Tuning a nanobody against a bacterial LptE family protein

The starting design is a 117-residue nanobody (VHH) that sets all three CDR loops against a bacterial LptE family protein, covering a patch of strands and neighbouring loops, with a helix at one side.

Target sequence: MRKIIVISFLALISFSSCLRYSFTGASIPPGVNTIYIPFFADRSRSGLGDLSDRLNRILIDRFINQSKLQLASSEEDADAILDGFISSYSNRPFSIGGNEQADQNQVQITVSASFLYTSNSEPEWDKPFNGSFTFDPTEDPISGEQSAADEALEQIANSMFNDAVSNW

Starting binder sequence: QLQLVESGGGLVQAGGSMRLSCAASGFTGHYPMGWHRQAPGKQRELVAKIYYRLISYDDSVKGRFTISRDNTKNTVYLQMNSLKVEDTAVYYCAAKDWYHDPGFDYWGQGTQVTVSS

Predicted structure:
């Protein structure tokens, strides 16, 4: 009886030491005040001349206007860095429920990004972010595509921001 | 057109020093970059990697080699000190899209480093 109870107790202690997590929540430095957001290059080959400018404005609005962070002028002046690029862009016909005349297009955008604290030796994360939005190409196809792209980029910026601040 | 061009290789005596340069053209923004080497009859191996202030080295070169970056010239350097005969290899500059991607996507043509005893 006693020997079996002791063995079971030691086994329970051993199991509690096997907990692993990949999350780095304890590594968030206090006093993170500035973030460097370099220009995100458009590597998508979309042919849209202003996609990078739109993303940059949306990222600044989300990270500066929606947080306590100030924009750093360089990586040397920054406590954090958000860097990345636009990796893909597509605008394709979109049908719902097999309706061939649904007459919608879907914009899909992927942005690949890294978030890092300049005091750390590894990025906090480095991964793709996806966004998508549909529009009616028969009304005003140029402004409709631009608005759908903005909505897709806003989804992406939201996801990046939520992931960046999840450890604060 | 993305292009990586290495320079600075050559013949050096053991214990000597040499500096390699890698000029990157067509690369917009910051890419994780690195130096690899391939000795005769061996597989290509990572020597050093740089992305912003994140730097790592292969154990065989720690304390002897230094990787650095000049952002204004879009150029990466490898300073090689205390060279050994076993450092003889073709040295390749490389870049990748992702920091945690185990592979490199873009490669230079390489520059020969020969260390004589």
């Amino acid at each position: 009886m006693r020997k079996i109870i002791v063995i079971s107790f030691l086994a329970l202690i051993s199991f509690s030491s096997c907990l692993r997590y990949s999350f780095t929540g304890a590594s968030i430095p206090p006093g993170v005040n500035t973030i460097y957001i370099p220009f995100f290059a458009d590597r998508s080959r979309s042919g849209l001349g202003d996609l990078s400018d739109r993303l940059n404005r949306i990222l600044i609005d989300r990270f500066i206007n929606q947080s306590k962070l100030q924009l750093a002028s360089s990586e040397e002046d920054a406590d954090a860095i958000l860097d990345g690029f636009i990796s893909s862009y597509s605008n394709r016909p979109f049908s719902i429920g097999g309706n061939e005349q649904a007459d919608q297009n879907q914009v899909q955008i992927t942005v690949s990004a890294s978030f890092l604290y300049t005091s750390n030796s590894e990025p906090e994360w480095d991964k793709p972010f996806n966004g998508s939005f549909t529009f009616d190409p028969t009304e005003d196809p140029i402004s409709g595509e631009q608005s759908a792209a903005d909505e897709a980029l806003e989804q992406i910026a939201n996801s990046m921001f939520n992931d960046a601040v999840s450890n604060w | 057109q993305l292009q990586l061009v290495e320079s600075g290789g050559g013949l050096v005596q053991a214990g000597g020093s040499m500096r390699l340069s890698c000029a990157a053209s067509g690369f917009t923004g910051h890419y994780p970059m690195g130096w690899h080497r391939q000795a005769p009859g061996k597989q290509r191996e990572l020597v050093a990697k740089i992305y912003y202030r994140l730097i790592s080295y292969d154990d065989s070169v720690k304390g002897r080699f230094t990787i650095s970056r000049d952002n204004t010239k879009n150029t990466v350097y490898l300073q090689m000190n205390s060279l050994k005969v076993e450092d003889t290899a073709v040295y390749y500059c490389a870049a990748k899209d992702w920091y945690h991607d185990p592979g490199f996507d873009y490669w230079g043509q390489g520059t020969q480093v020969t260390v004589s005893s």

Numbering runs sequentially along each chain and follows no antibody scheme. Every structure and every effect on binding described here comes from computation, not experiment.

In CDR1, binder T28 rests on target A41, and binder Y31 lies against target R43 and hydrogen bonds to it. In CDR2, binder Y51 and Y52 both hydrogen bond to target D83, with Y52 also nestling among target E75, I81 and D83. Binder R53 and L54 meet a target loop, R53 at T118 and L54 along S121 to P123. Framework R69 forms a salt bridge with E75 on the target helix.

In CDR3, binder D97 pairs with target R43 and touches target F85, while binder W98 covers target S112, D126, K127 and P128. Binder Y99 and H100 both contact target P123 and make backbone hydrogen bonds to target D126, and Y99 also hydrogen bonds to target E122.

1. Introduced into the starting design, L to N at position 54 produces a predicted loss in binding. The leucine lies along target S121, E122 and P123, whereas the asparagine variant cannot be placed reliably. A polar amide is probably a poor substitute for a hydrocarbon side chain beside a proline ring. L54 stays.

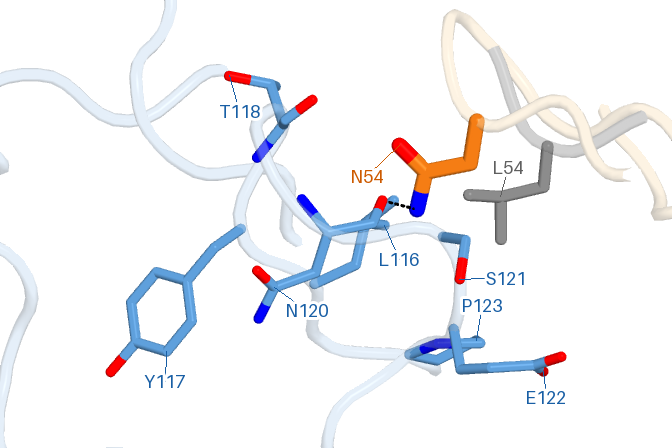
L to N at binder position 54 near target S121, E122 and P123, with the old side chain gray, the new one orange and target residues blue. In every panel, a dashed line is a polar contact in that particular model; the text goes by what most predictions agree on, which may be fewer bonds.

2. The variant with D to G at position 97 is predicted to engage the target about as strongly as the starting design. The salt bridge to target R43 gives way to a hydrogen bond from the glycine backbone, and binder W98 takes over the contact with target F85. Binder Y99 and H100 lose some packing, against target E122 and P123 respectively. The gains and losses seem to cancel, and the change is not kept.

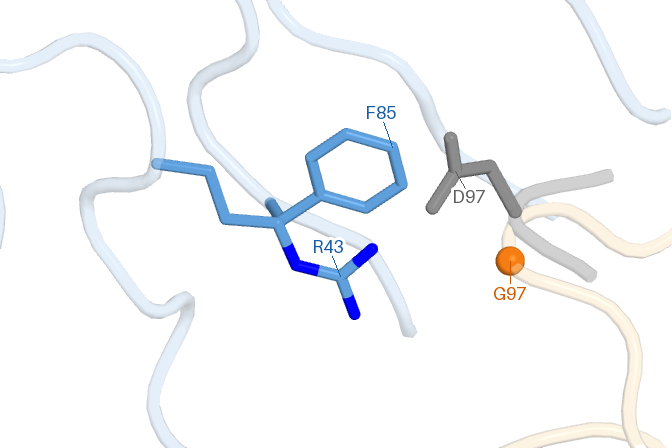
D to G at binder position 97, with target R43 and F85.

3. With Y to P at position 99, predicted binding is impaired. The tyrosine lies against target E122 and P123 and hydrogen bonds to target E122 and D126, but the proline variant has no dependable pose to compare. Proline removes the aromatic ring and restricts the backbone, either of which could unsettle CDR3. Y99 stays.

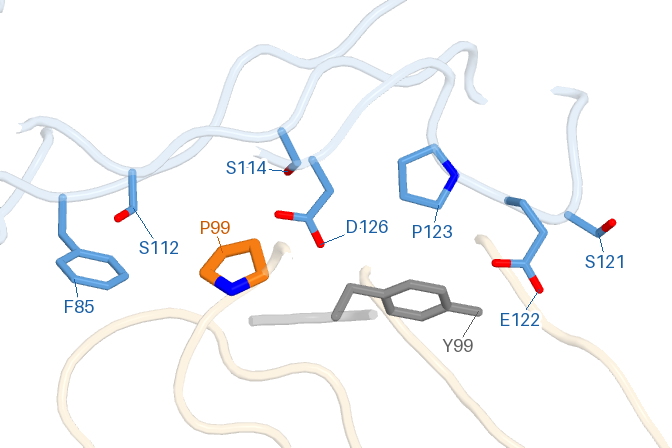
Y to P at binder position 99, with target E122, P123 and D126.

4. If Y to N at position 51 is introduced, binding is expected to weaken. The tyrosine reaches D83 on a target strand, while the asparagine variant's placement is uncertain. Asparagine can also hydrogen bond, so what it lacks may be the ring's reach and surface. The starting design remains the best so far.

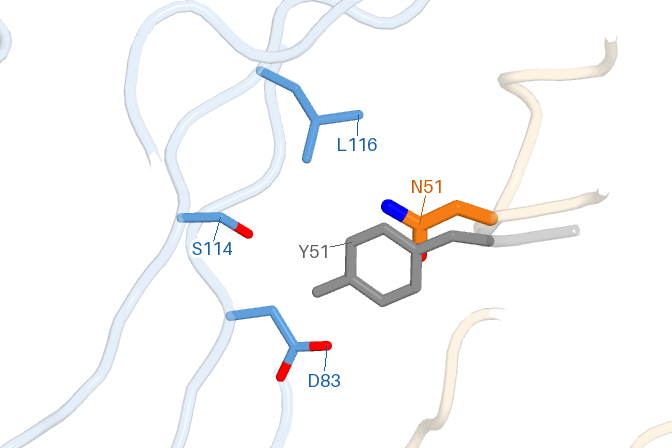
Y to N at binder position 51, with target D83, S114 and L116.

5. Introduced into the best design so far, H to L at position 30 produces essentially no net change in predicted binding. Histidine only grazes target R43, E75 and D83, and leucine only grazes D83. Elsewhere, binder R53 gains a hydrogen bond to the backbone of target E76, and the contact with target F85 passes from binder D97 to W98. Position 30 appears too peripheral for this swap to matter, and H30 is retained.

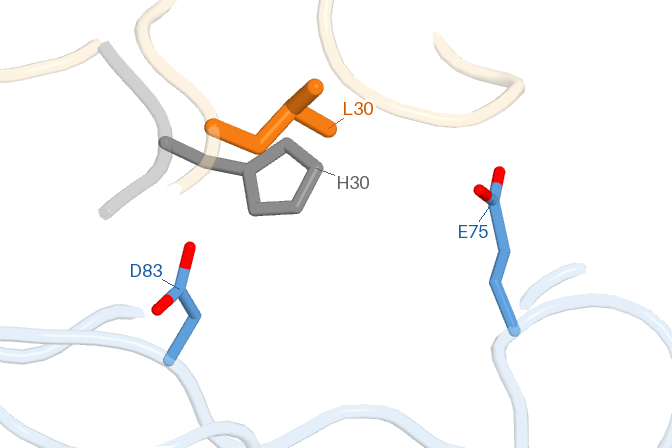
H to L at binder position 30, with target E75 and D83.

6. The variant with R to S at position 53 is predicted to engage the target more strongly than the best design so far. Arginine simply leans on target T118, whereas serine keeps that contact and adds a hydrogen bond to the T118 backbone. A short hydroxyl side chain plausibly suits a close approach to this loop better than a long, flexible cation. The gain comes even though binder Y51 loses its hydrogen bond to target D83 and binder D97 leaves target F85. S53 is carried forward.

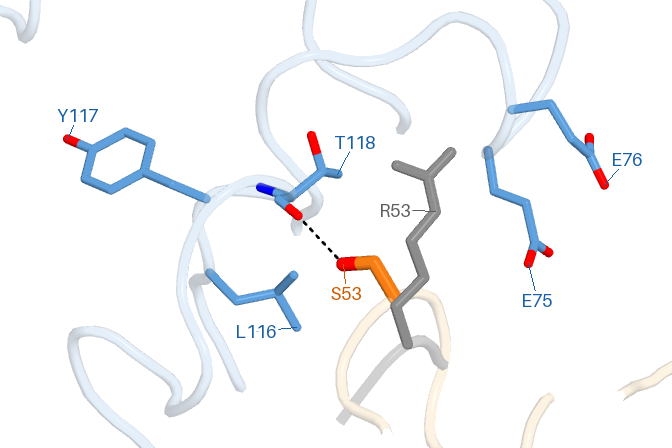
R to S at binder position 53, with target E75, E76 and T118.

7. With Y to T at position 51, predicted binding is severely impaired. In the S53 design, the tyrosine rests against target L116, a hydrophobic strand residue. The threonine variant yields no trustworthy pose, but its short, branched side chain seems unlikely to span the same distance. Y51 stays.

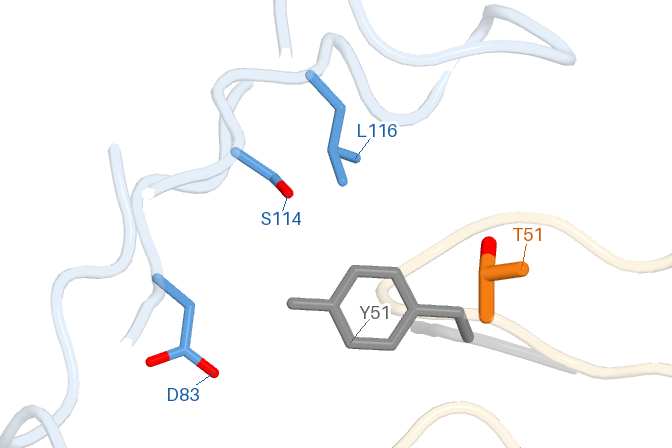
Y to T at binder position 51, with the variant laid onto the earlier design's pose beside target D83, S114 and L116.

8. If Y to P at position 99 is introduced, now alongside S53, binding is expected to weaken sharply. Proline touches target D126 but gives up the tyrosine's hydrogen bond to target E122 and its contact with target P123. New hydrogen bonds from binder H30 to target E75 and from binder Y51 to target D83 do not make up for it. As in design 3, the missing ring or the constrained backbone is a likely cause, and the change is dropped.

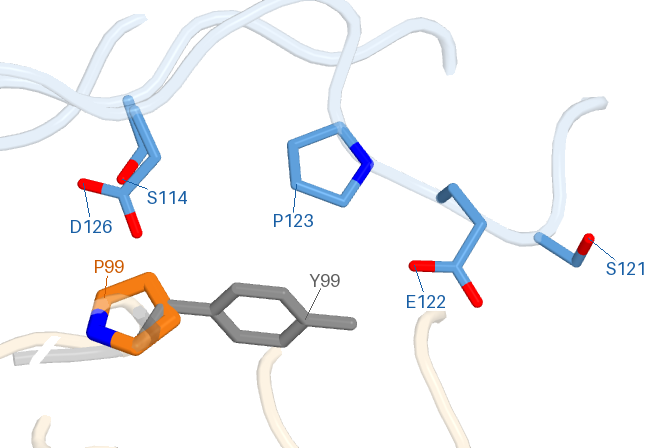
Y to P at binder position 99, with target S114, E122, P123 and D126.

9. Introduced into the best design so far, L to K at position 54 produces a large loss in predicted binding. The leucine here touches target L116 as well as S121 to P123, and the lysine variant cannot be positioned with confidence. Although target E122 offers an opposite charge, this result and the asparagine result together suggest that the spot favors nonpolar packing. L54 stays.

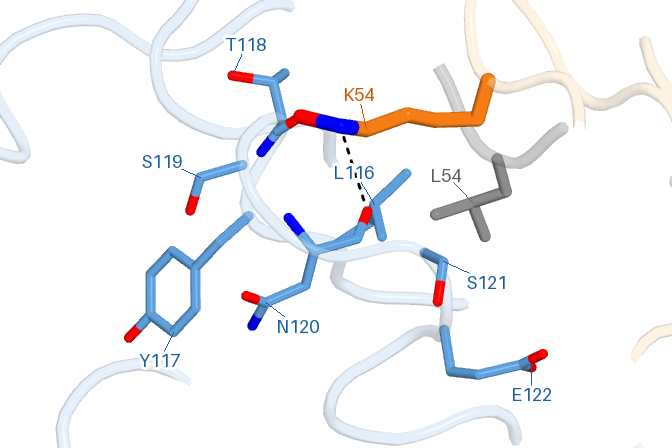
L to K at binder position 54, with target L116, S121 and E122.

10. The variant with Y to F at position 99 is predicted to engage the target less strongly than the best design so far. Phenylalanine keeps the contact with target P123 and makes a backbone hydrogen bond to target D126, while binder H30 gains a hydrogen bond to target E75. Without the hydroxyl, however, the bond to target E122 is gone. The loss is smaller than with proline in the same background, suggesting that both ring and hydroxyl contribute. Y99 is retained.

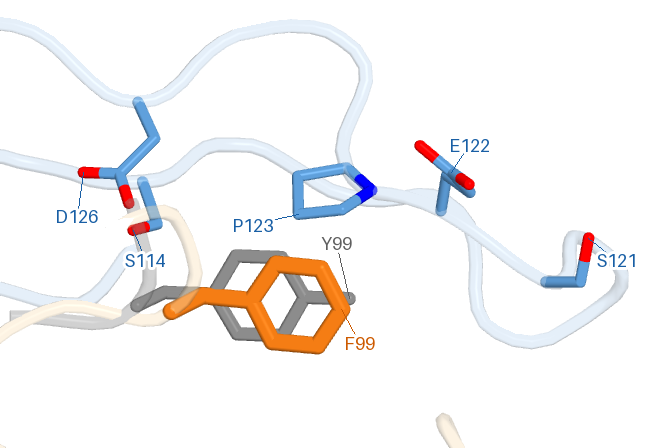
Y to F at binder position 99, with target E122, P123 and D126.

11. With G to D at position 103, predicted binding is improved. Neither residue makes a lasting contact with the target, so the contacts do not explain the gain. Replacing a flexible glycine might steady CDR3, but that is conjecture. D103 is carried forward with S53.

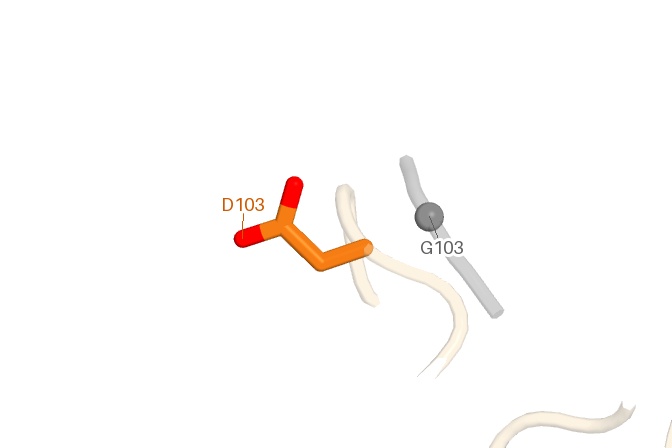
G to D at binder position 103, with no target residue close enough to be drawn.

12. If Y to R at position 52 is introduced, binding is expected to weaken. The tyrosine fits among target Y36, E75, I81 and D83 and hydrogen bonds to D83. Arginine forms salt bridges with both acids but packs only against E75. Binder Y51 shifts from target L116 to a hydrogen bond with target D83, and binder H100 gains one to the target D126 backbone, while binder S53 and N71 lose theirs to target T118 and E75. Charge pairing apparently cannot replace the ring's broad fit and the contacts around it, so Y52 stays.

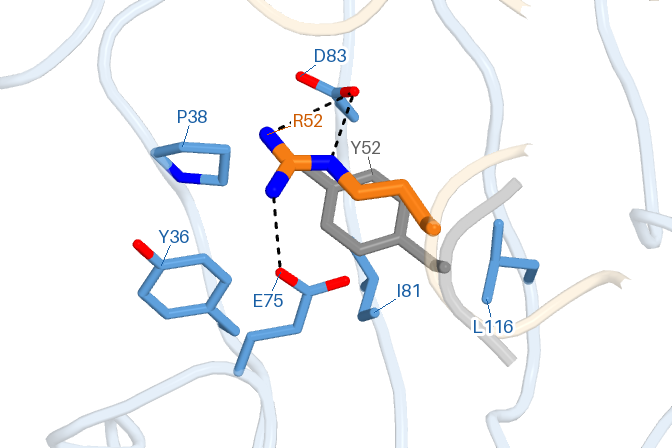
Y to R at binder position 52, with target Y36, E75, I81 and D83.

13. Introduced into the best design so far, T to A at position 28 produces a predicted loss in binding. Threonine sits against A41 in a target loop, and alanine holds no consistent contact. Even this modest piece of packing seems to count, and T28 is retained.

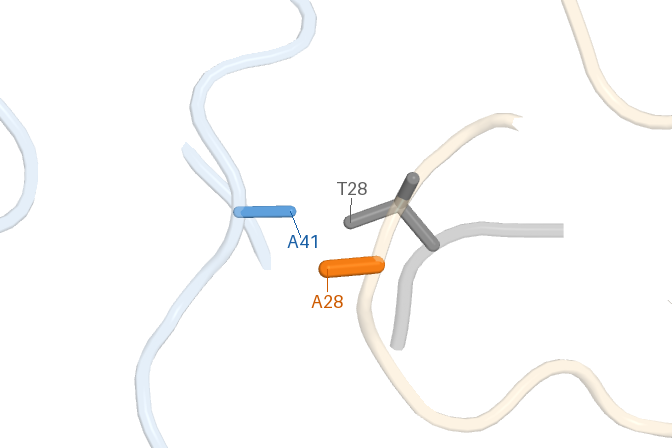
T to A at binder position 28, with target A41.

14. The variant with Y to H at position 51 is predicted to engage the target far less strongly than the best design so far. Histidine loses the contact with target L116 and only brushes target D83 and S114, while binder Y52 comes away from target Y36. A smaller, more polar ring appears unable to fill the tyrosine's place. The change is dropped.

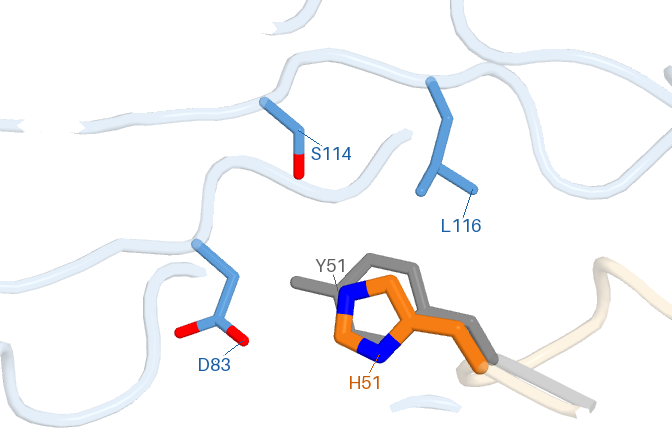
Y to H at binder position 51, with target D83, S114 and L116.

15. With T to L at position 28, predicted binding is severely impaired. Leucine loses target A41 and finds no stable partner. Binder H30 now touches target P38 and hydrogen bonds to target D83 and the F39 backbone, but binder Y31 loses its hydrogen bond to target R43 and binder Y52 leaves target Y36. The larger side chain may push CDR1 into a less favorable arrangement. Taken with alanine, this suggests a need for threonine's particular size and shape, and T28 stays.

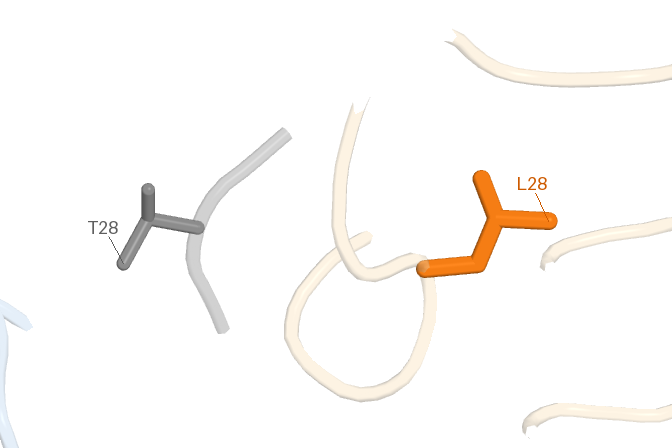
T to L at binder position 28, with the old binder laid onto the new pose and no target residue close enough to be drawn.

16. If Y to D at position 51 is introduced, binding is expected to weaken greatly. The tyrosine covers target L116, and no reliable pose emerges for the aspartate variant. Repulsion from target D83 could contribute, but the simplest reading across N, T, H and D is that all lack tyrosine's large packing surface. Y51 stays.

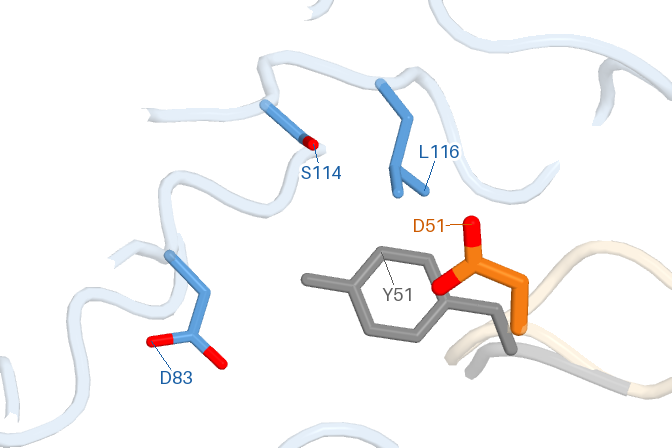
Y to D at binder position 51, with the variant laid onto the earlier design's pose beside target D83, S114 and L116.

17. Introduced into the best design so far, K to G at position 96 produces a predicted gain in binding. Neither residue is in steady contact with the target, so the effect is probably indirect: glycine may let the neighbouring binder D97 settle, since it regains its contact with target F85. Binder Y99 meanwhile loses its hydrogen bond to target E122, so that bond appears dispensable here and may not fully explain design 10. G96 is kept.

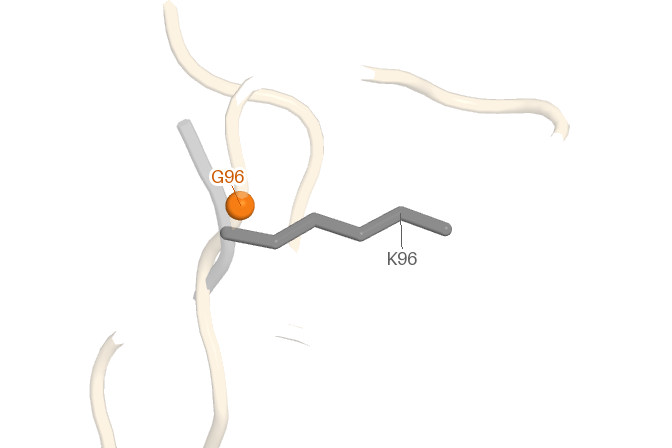
K to G at binder position 96, with no target residue close enough to be drawn.

The best design overall combines R to S at position 53, K to G at position 96 and G to D at position 103. Its predicted binding is far better than the starting design's, and its interface is modelled with confidence.

Final binder sequence: QLQLVESGGGLVQAGGSMRLSCAASGFTGHYPMGWHRQAPGKQRELVAKIYYSLISYDDSVKGRFTISRDNTKNTVYLQMNSLKVEDTAVYYCAAGDWYHDPDFDYWGQGTQVTVSS

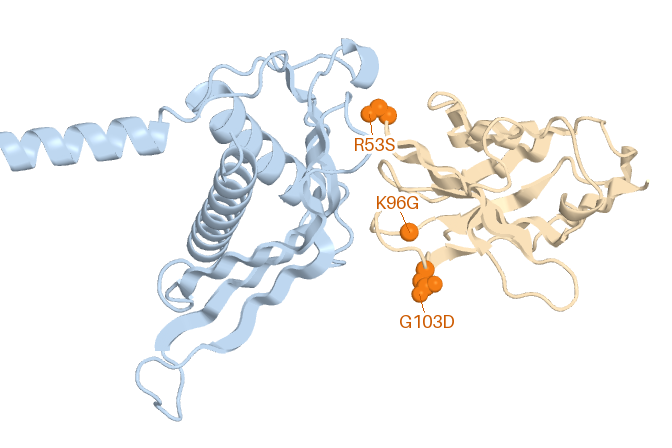
The whole final complex, with the target pale blue, the binder pale orange and the side chains that differ from the start as orange spheres.

So what does this target want from a binder? In CDR2, the predictions favor a large aromatic side chain at 51 against target L116, a tyrosine at 52 that both covers target I81 and hydrogen bonds to target D83, a small serine at 53 for the target T118 backbone, and a nonpolar leucine at 54 between target L116 and P123. In CDR1, they favor threonine at 28 beside target A41. In CDR3, they favor tyrosine at 99 on target P123, supported by glycine at 96 and aspartate at 103, neither of which makes steady contact.

Binder Y31 and D97 on target R43, framework N71 on target E75, and binder W98 and H100 around target D126 complete the modelled interface. Of these only D97 is varied, and it tolerates glycine, much as binder position 30 tolerates leucine.

The predictions argue against smaller polar residues at binder position 51, asparagine or lysine at 54, proline or phenylalanine at 99, and alanine or leucine at 28. They also discourage trading packing for positive charge at 52 or 54, however acidic the nearby target surface looks.